Student: Which surface of the target, an enoyl-CoA hydratase-related protein from Pseudomonas, does this 69-residue minibinder cover?

Target: MRDYQTFLVELNDNIAHVQINRADKINAMSEAFWTEIIEIFQWIEREDEVRVVVLSGAGKHFSSGIDLKMLASVAGQLGKDAGRNARVLRRTILDMQASFTAVDTCRKPVLAAIQGYCLGGAIQLVSECDMRYAAADVQFTLREIAMGMAADV

Starting binder: MSSFIESALESAISSAKSKGMPDKDVKELAAELQKKIKDDDDDDDDDDDDDDEKAFRKIVKFLAEYWPP

Predicted structure:
């Protein structure tokens, strides 16, 4: 297990504590987040000392969802060519889907501890967990759905 | 009120089934969870503000102990 840019991961008493650790950015889900969560859950699957996973967010809020820099980068790759745009969007979606799949298919119980904001893609993330325990101050908003990328369903 | 713990029981059973746990093991897990609900009723609860967090920690410890390998 290595040092991560976007997570703090600790294993104590057969409990893997997986904490999103970008509180200064309201735990926004950067490109590194999506790569690192796959690596973490691959380690969880092969580590026999892990029996339970607790997924949390550092600081006041669980997560603000997809990082604005990541959204801007994707938007900046879109041009006039519909075929190229579809390829960029498909790759971005597939990368995020792989992360959600890694959480969903985990054989060990995954519990989300949720406080404060839990926005957009973070709602999808916690929905992939087996159990969710929300603090009294939690606020769920589907803002990303209202932005038109997911609103057609 | 133990509605938080009962919700955890339902969630743990549902998760166990979705992960393909055999019915025998699911029943055993449910029985052990129900025992923990009774033990929680024996606790002195003068510190009501932390009840949900305390219950969450108990559930995590329980699952670490009783979830099959």
């Amino acid at each position: 297990m290595r040092d991560y840019q976007t997570f703090l991961v600790e294993l104590n008493d057969n409990i893997a504590h997986v904490q999103i650790n970008r509180a200064d950015k309201i735990n926004a889900m950067s490109e590194a987040f999506w790569t690192e969560i796959i690596e973490i859950f691959q380690w969880i699957e092969r580590e026999d000392e892990v029996r339970v996973v607790v997924l949390s967010g550092a600081g006041k809020h669980f997560s603000s969802g997809i990082d604005l820099k990541m959204l801007a980068s994707v938007a900046g790759q879109l041009g006039k060519d519909a075929g190229r745009n579809a390829r960029v969007l498909r790759r971005t979606i597939l990368d995020m889907q792989a992360s959600f799949t890694a959480v969903d298919t985990c054989r060990k119980p995954v519990l989300a501890a949720i406080q404060g904001y839990c926005l957009g893609g973070a709602i999808q993330l916690v929905s992939e967990c087996d159990m969710r325990y929300a603090a009294a101050d939690v606020q769920f908003t589907l803002r990303e759905i209202a932005m038109g990328m997911a609103a057609d369903v | 009120m133990s509605s938080f713990i009962e919700s955890a029981l339902e969630s743990a059973i549902s998760s166990a089934k979705s992960k393909g746990m055999p019915d025998k093991d699911v029943k055993e897990l449910a029985a052990e969870l129900q025992k923990k609900i009774k033990d929680d009723d024996d606790d002195d609860d003068d510190d009501d503000d932390d009840d949900d967090e305390k219950a969450f920690r108990k559930i995590v410890k329980f699952l670490a102990e009783y979830w099959p390998p």

Tutor: It covers largely hydrophobic strands bordered by loops with charged residues, using its first and third helices and final loop. All structures and binding effects here are computed, not measured.

Student: Each mutant is compared with the best design so far, the reference. How do the binder substitutions Phe56→Ile and Leu63→Ala alter the interaction?

Tutor: It is predicted to be greatly diminished. In the third helix, Phe56 rests on the target's Val54, Leu111, Ala113 and Tyr133, and Leu63 on its Val52, Pro109, Leu111 and Met131. The mutant has no reliable placement, perhaps because smaller side chains leave this hydrophobic patch underfilled.

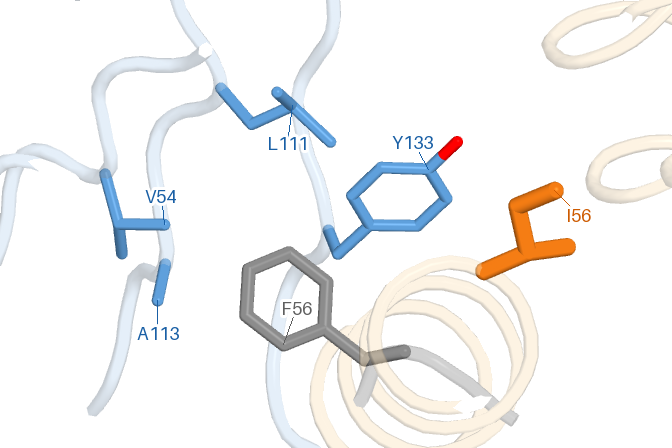
Phe56→Ile overlaid on the reference pose near Val54, Leu111, Ala113 and Tyr133, with the old side chain gray, the new orange and target residues blue. These views use one predicted model apiece and draw its polar contacts as dashes; a bond that most other predictions lack is treated as absent in the text.

Student: Suppose we swap in Ala64→Glu and Glu65→Val. An upgrade?

Tutor: No, a large predicted downgrade. Ala64 grazes the target's Asp13, Ile15, Arg51 and Val52, while Glu65 brushes Arg51. The mutant's pose is uncertain; glutamate may fit poorly between an acid and nonpolar side chains.

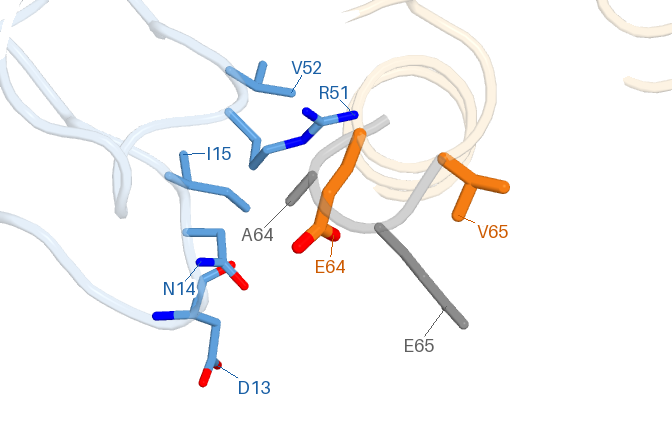
Ala64→Glu and Glu65→Val near the target's Asp13, Ile15, Arg51 and Val52.

Student: Up, down or flat for Leu63→Trp with Trp67→Tyr?

Tutor: Far down in the prediction, with no dependable pose. Trp67, in the final loop, lies against the target's Pro109 and makes a backbone hydrogen bond to its Arg51. Tyrosine offers less surface there, and tryptophan may overfill Leu63's space.

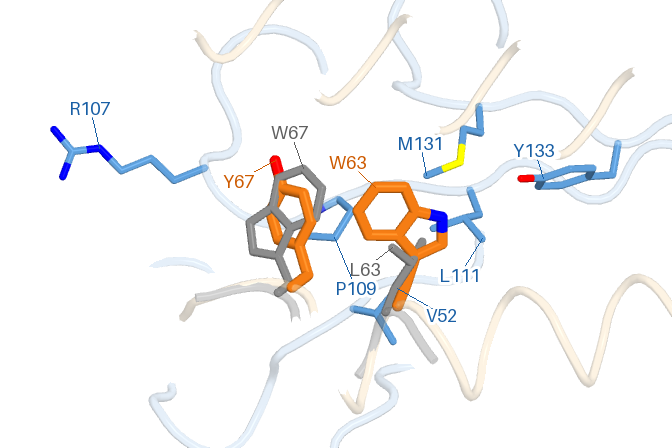
Leu63→Trp and Trp67→Tyr near the target's Val52, Pro109 and Leu111.

Student: What do Lys19→Pro and Ala64→Leu do to the interaction?

Tutor: They sharply weaken it in the model, leaving the pose unresolved. Lys19, in the first helix, forms a salt bridge with the target's Asp130, hydrogen-bonds to its Cys106 backbone and touches Arg107. Proline can form neither bond and disrupts helices, while leucine may crowd position 64.

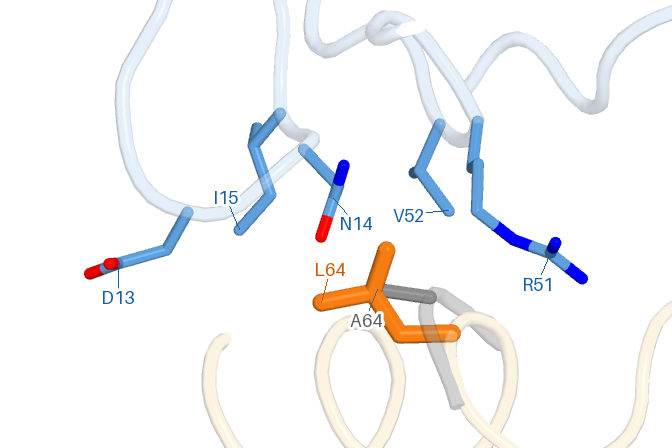
Ala64→Leu near the target's Asp13, Ile15 and Val52.

Student: Would Leu29→Phe with Glu65→Pro be an upgrade?

Tutor: No, a steep computed downgrade, without a trustworthy pose. Contacts explain little: Leu29, in the second helix, has no stable target contact, and Glu65 only skims the target's Arg51. The binder's own fold may suffer.

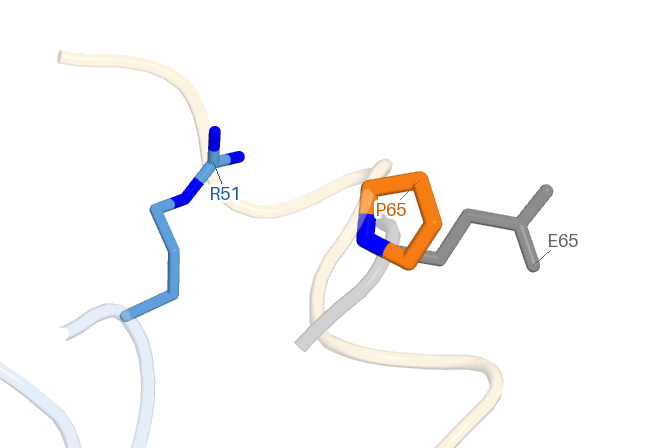
Glu65→Pro overlaid on the reference pose beside the target's Arg51.

Student: Which way does binding go with Ser11→Val and Ala64→Trp?

Tutor: Far down, the model predicts, and no clear arrangement emerges. Ser11, in the first helix, touches the target's Met131. Branched valine may sit badly there, or tryptophan may be too large for alanine's place.

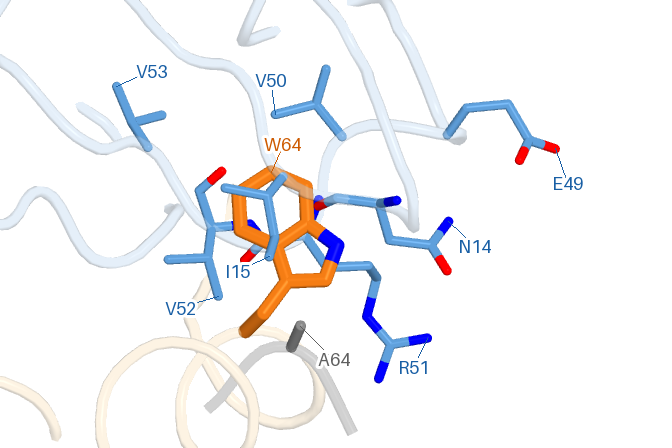
Ala64→Trp overlaid on the reference pose near the target's Ile15, Arg51 and Val52.

Student: How do Phe4→Met and Trp67→Met alter the interaction?

Tutor: It is predicted to be much diminished, with the pose in doubt. Phe4, early in the first helix, lies against the target's Tyr133, and Trp67 against its Pro109. Flexible methionine may not replace one or both of these ring contacts.

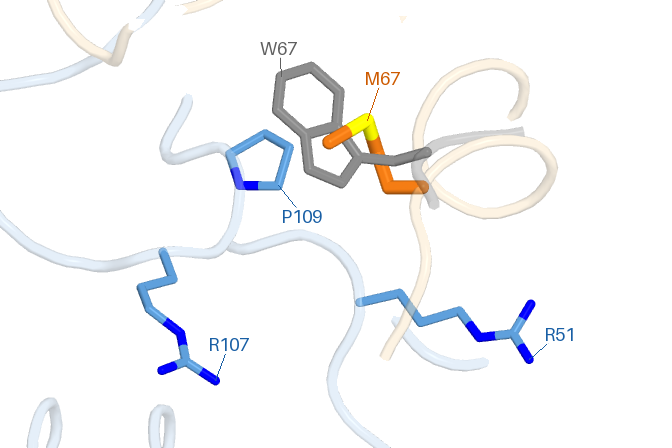
Trp67→Met near the target's Arg51, Arg107 and Pro109.

Student: Suppose we use Phe56→Val and Pro68→Asn. Is that an upgrade?

Tutor: No, a major predicted downgrade, lacking a settled pose. Pro68 only grazes the target's Arg51, though it may stiffen the final loop. Valine, like isoleucine, probably cannot span the patch that Phe56 covers.

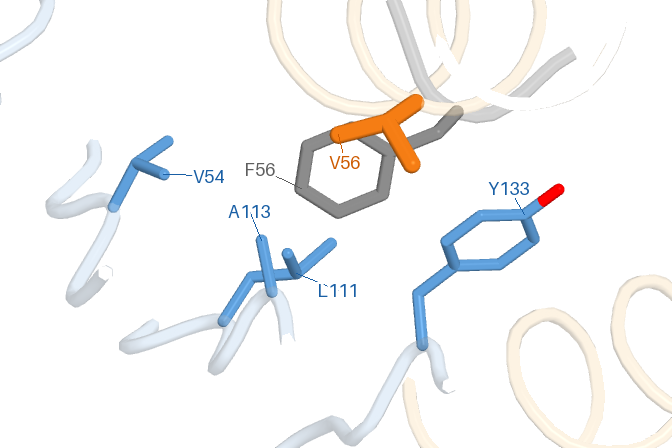
Phe56→Val near the target's Val54, Leu111, Ala113 and Tyr133.

Student: Up, down or flat with Phe4→Leu and Lys19→Arg?

Tutor: Far down, as computed, with no reliable docking. Leucine gives up the ring facing the target's Tyr133. Arginine keeps the charge, but its broader tip may not fit between the target's Cys106 and Asp130.

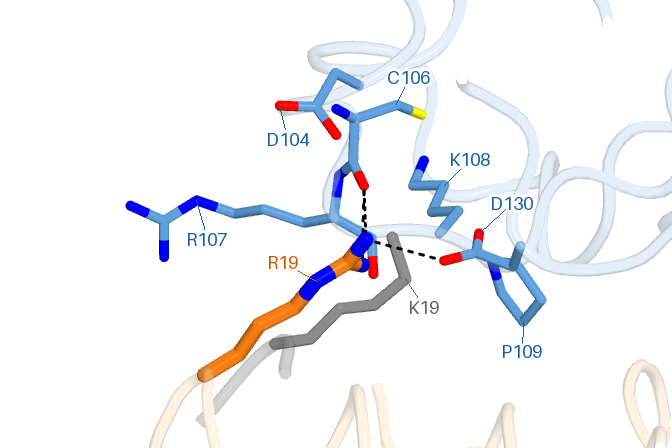
Lys19→Arg near the target's Cys106, Arg107 and Asp130.

Student: What happens to the interaction with Ser15→Asn and Ile59→Tyr?

Tutor: It is predicted to be diminished, though less severely, and the pose is again uncertain. Ser15, in the first helix, touches the target's Asp130; Ile59, in the third, brushes its Leu111. Either larger replacement could crowd the interface.

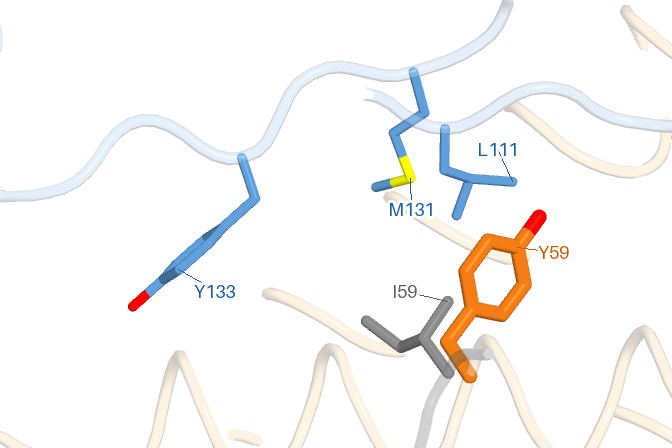
Ile59→Tyr near the target's Leu111, Met131 and Tyr133.

Student: Would swapping in Ser15→Thr and Trp67→Met be an upgrade?

Tutor: Yes, a predicted upgrade, and this mutant becomes the reference. Thr15 keeps the target's Asp130 and reaches Pro109, plausibly through its extra methyl group. Met67 retains Pro109 but loses the bond to Arg51. Elsewhere, Lys19 gains the target's Lys108 and Pro109, Ile59 gains Met131, and Phe56 loses Val54. Neither substitution can claim sole credit, but Met67 is tolerated here, casting suspicion on Phe4→Met earlier.

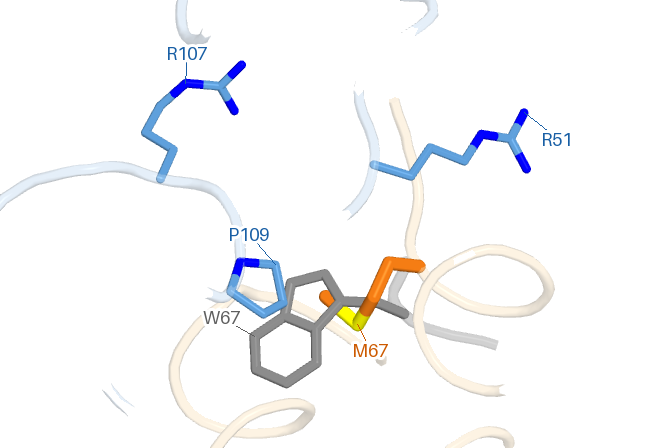
Trp67→Met beside the target's Arg51, Arg107 and Pro109.

Student: Is binding up, down or flat after Ile59→Thr and Ala64→Gly?

Tutor: Far down in the model, with no firm pose. Ile59 now rests on the target's Met131, and Ala64 on its Asn14 and Ile15. Both substitutions remove nonpolar surface, and glycine may loosen the helix.

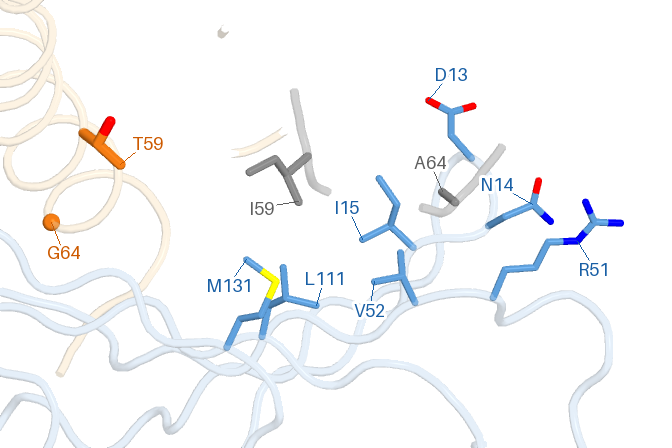
Ile59→Thr and Ala64→Gly overlaid on the reference pose near the target's Asn14, Ile15 and Met131.

Student: How do Lys19→Met and Pro69→Gln change the interaction?

Tutor: It is predicted to weaken greatly, leaving the binder's position unclear. Methionine has similar length to lysine but no charge for the target's Asp130 and no donor for its Cys106. The terminal Pro69's contact with the target's Asp48 may also matter.

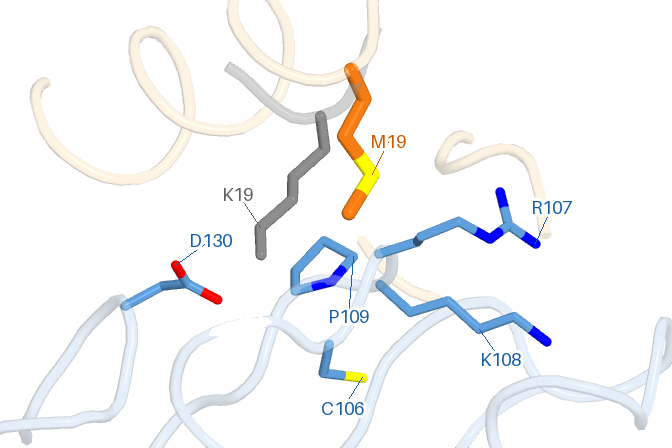
Lys19→Met overlaid on the reference pose near the target's Cys106 and Asp130.

Student: Suppose we take Leu63→Lys and Pro69→Trp. An upgrade?

Tutor: No, a large expected downgrade, with no credible placement. Leu63 sits against the target's Val52 and Leu111, where burying a charge is probably costly. Tryptophan also puts bulk near the target's Asp48.

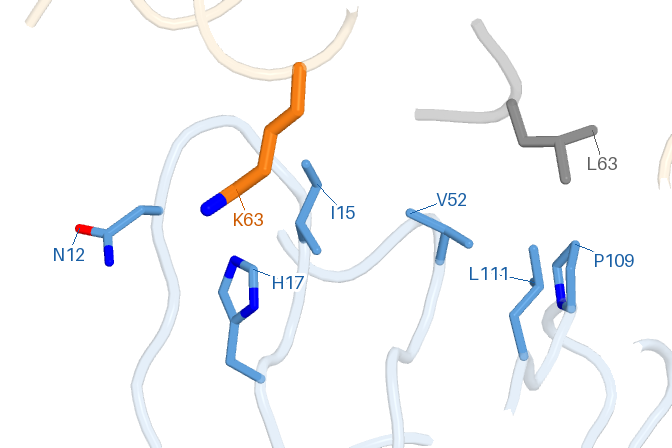
Leu63→Lys overlaid on the reference pose near the target's Val52, Pro109 and Leu111.

Student: Up, down or flat for Ser11→Ala with Val60→Asn?

Tutor: Far down by prediction, and the pose is unresolved. Ser11 loses its hydroxyl beside the target's Met131. Val60, in the third helix, nestles against the target's Ile15 and Val54, nonpolar side chains that seem poor partners for asparagine.

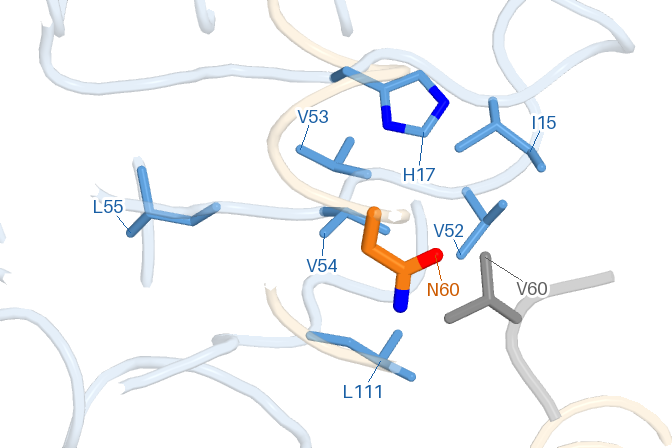
Val60→Asn overlaid on the reference pose near the target's Ile15 and Val54.

Student: How do Ser18→Lys and Phe62→Thr alter the interaction?

Tutor: It is predicted to be greatly enhanced, so both are kept. Ser18, in the first helix, has no lasting target contact, whereas Lys18 just reaches the target's Asp130, perhaps adding electrostatic attraction. Position 62, in the third helix, has no stable target contact before or after. The target's Val52 trades Leu63 for Ala64. These small shifts don't explain so large a gain.

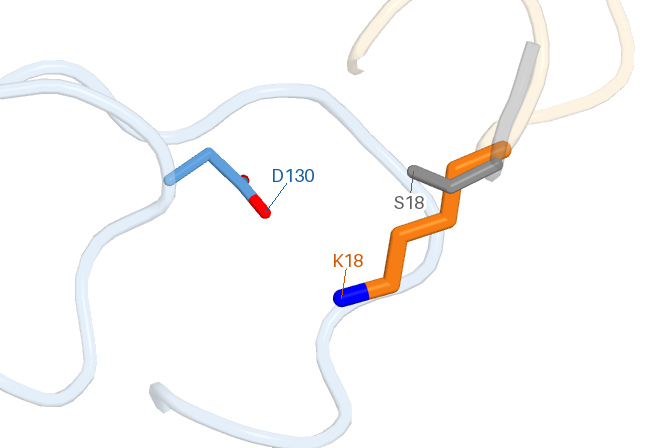
Ser18→Lys beside the target's Asp130.

Student: Which design is best overall?

Tutor: This last one, carrying Ser15→Thr, Ser18→Lys, Phe62→Thr and Trp67→Met. It is predicted to bind far better than the start, with a confident interface in which Met67 does make the backbone bond to the target's Arg51.

Final binder: MSSFIESALESAISTAKKKGMPDKDVKELAAELQKKIKDDDDDDDDDDDDDDEKAFRKIVKTLAEYMPP

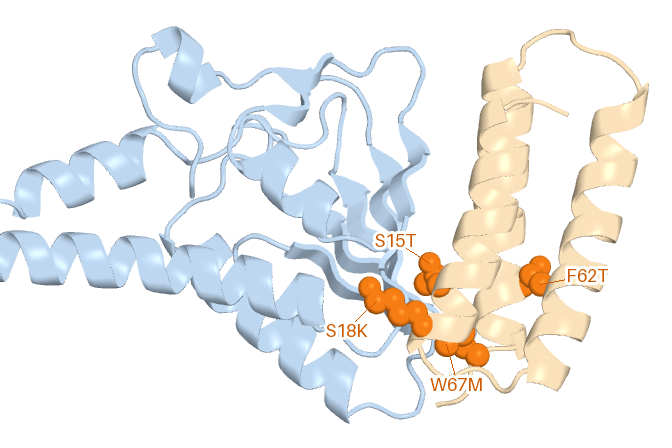
The final complex, with the target pale blue, the binder pale orange and side chains differing from the start as orange spheres.

Student: So what does this target want from a binder?

Tutor: With every substitution made in a pair, individual preferences are inferences. On the target's hydrophobic strands, the predictions favor aromatic Phe4 and Phe56 against Tyr133, and aliphatic Ile59, Val60 and Leu63 over the patch spanning Ile15, Val54, Leu111 and Met131. They favor small side chains at binder positions 11 and 64, with serine and alanine faring best.

At the rim, they favor Lys19 bonding to the target's Cys106 and Asp130, with Thr15 and Lys18 nearby, and a nonpolar residue at 67 over its Pro109. They disfavor shrinking the aromatic residues, putting polar or charged groups on the hydrophobic patch, crowding position 64, replacing Lys19 and introducing proline into the helices.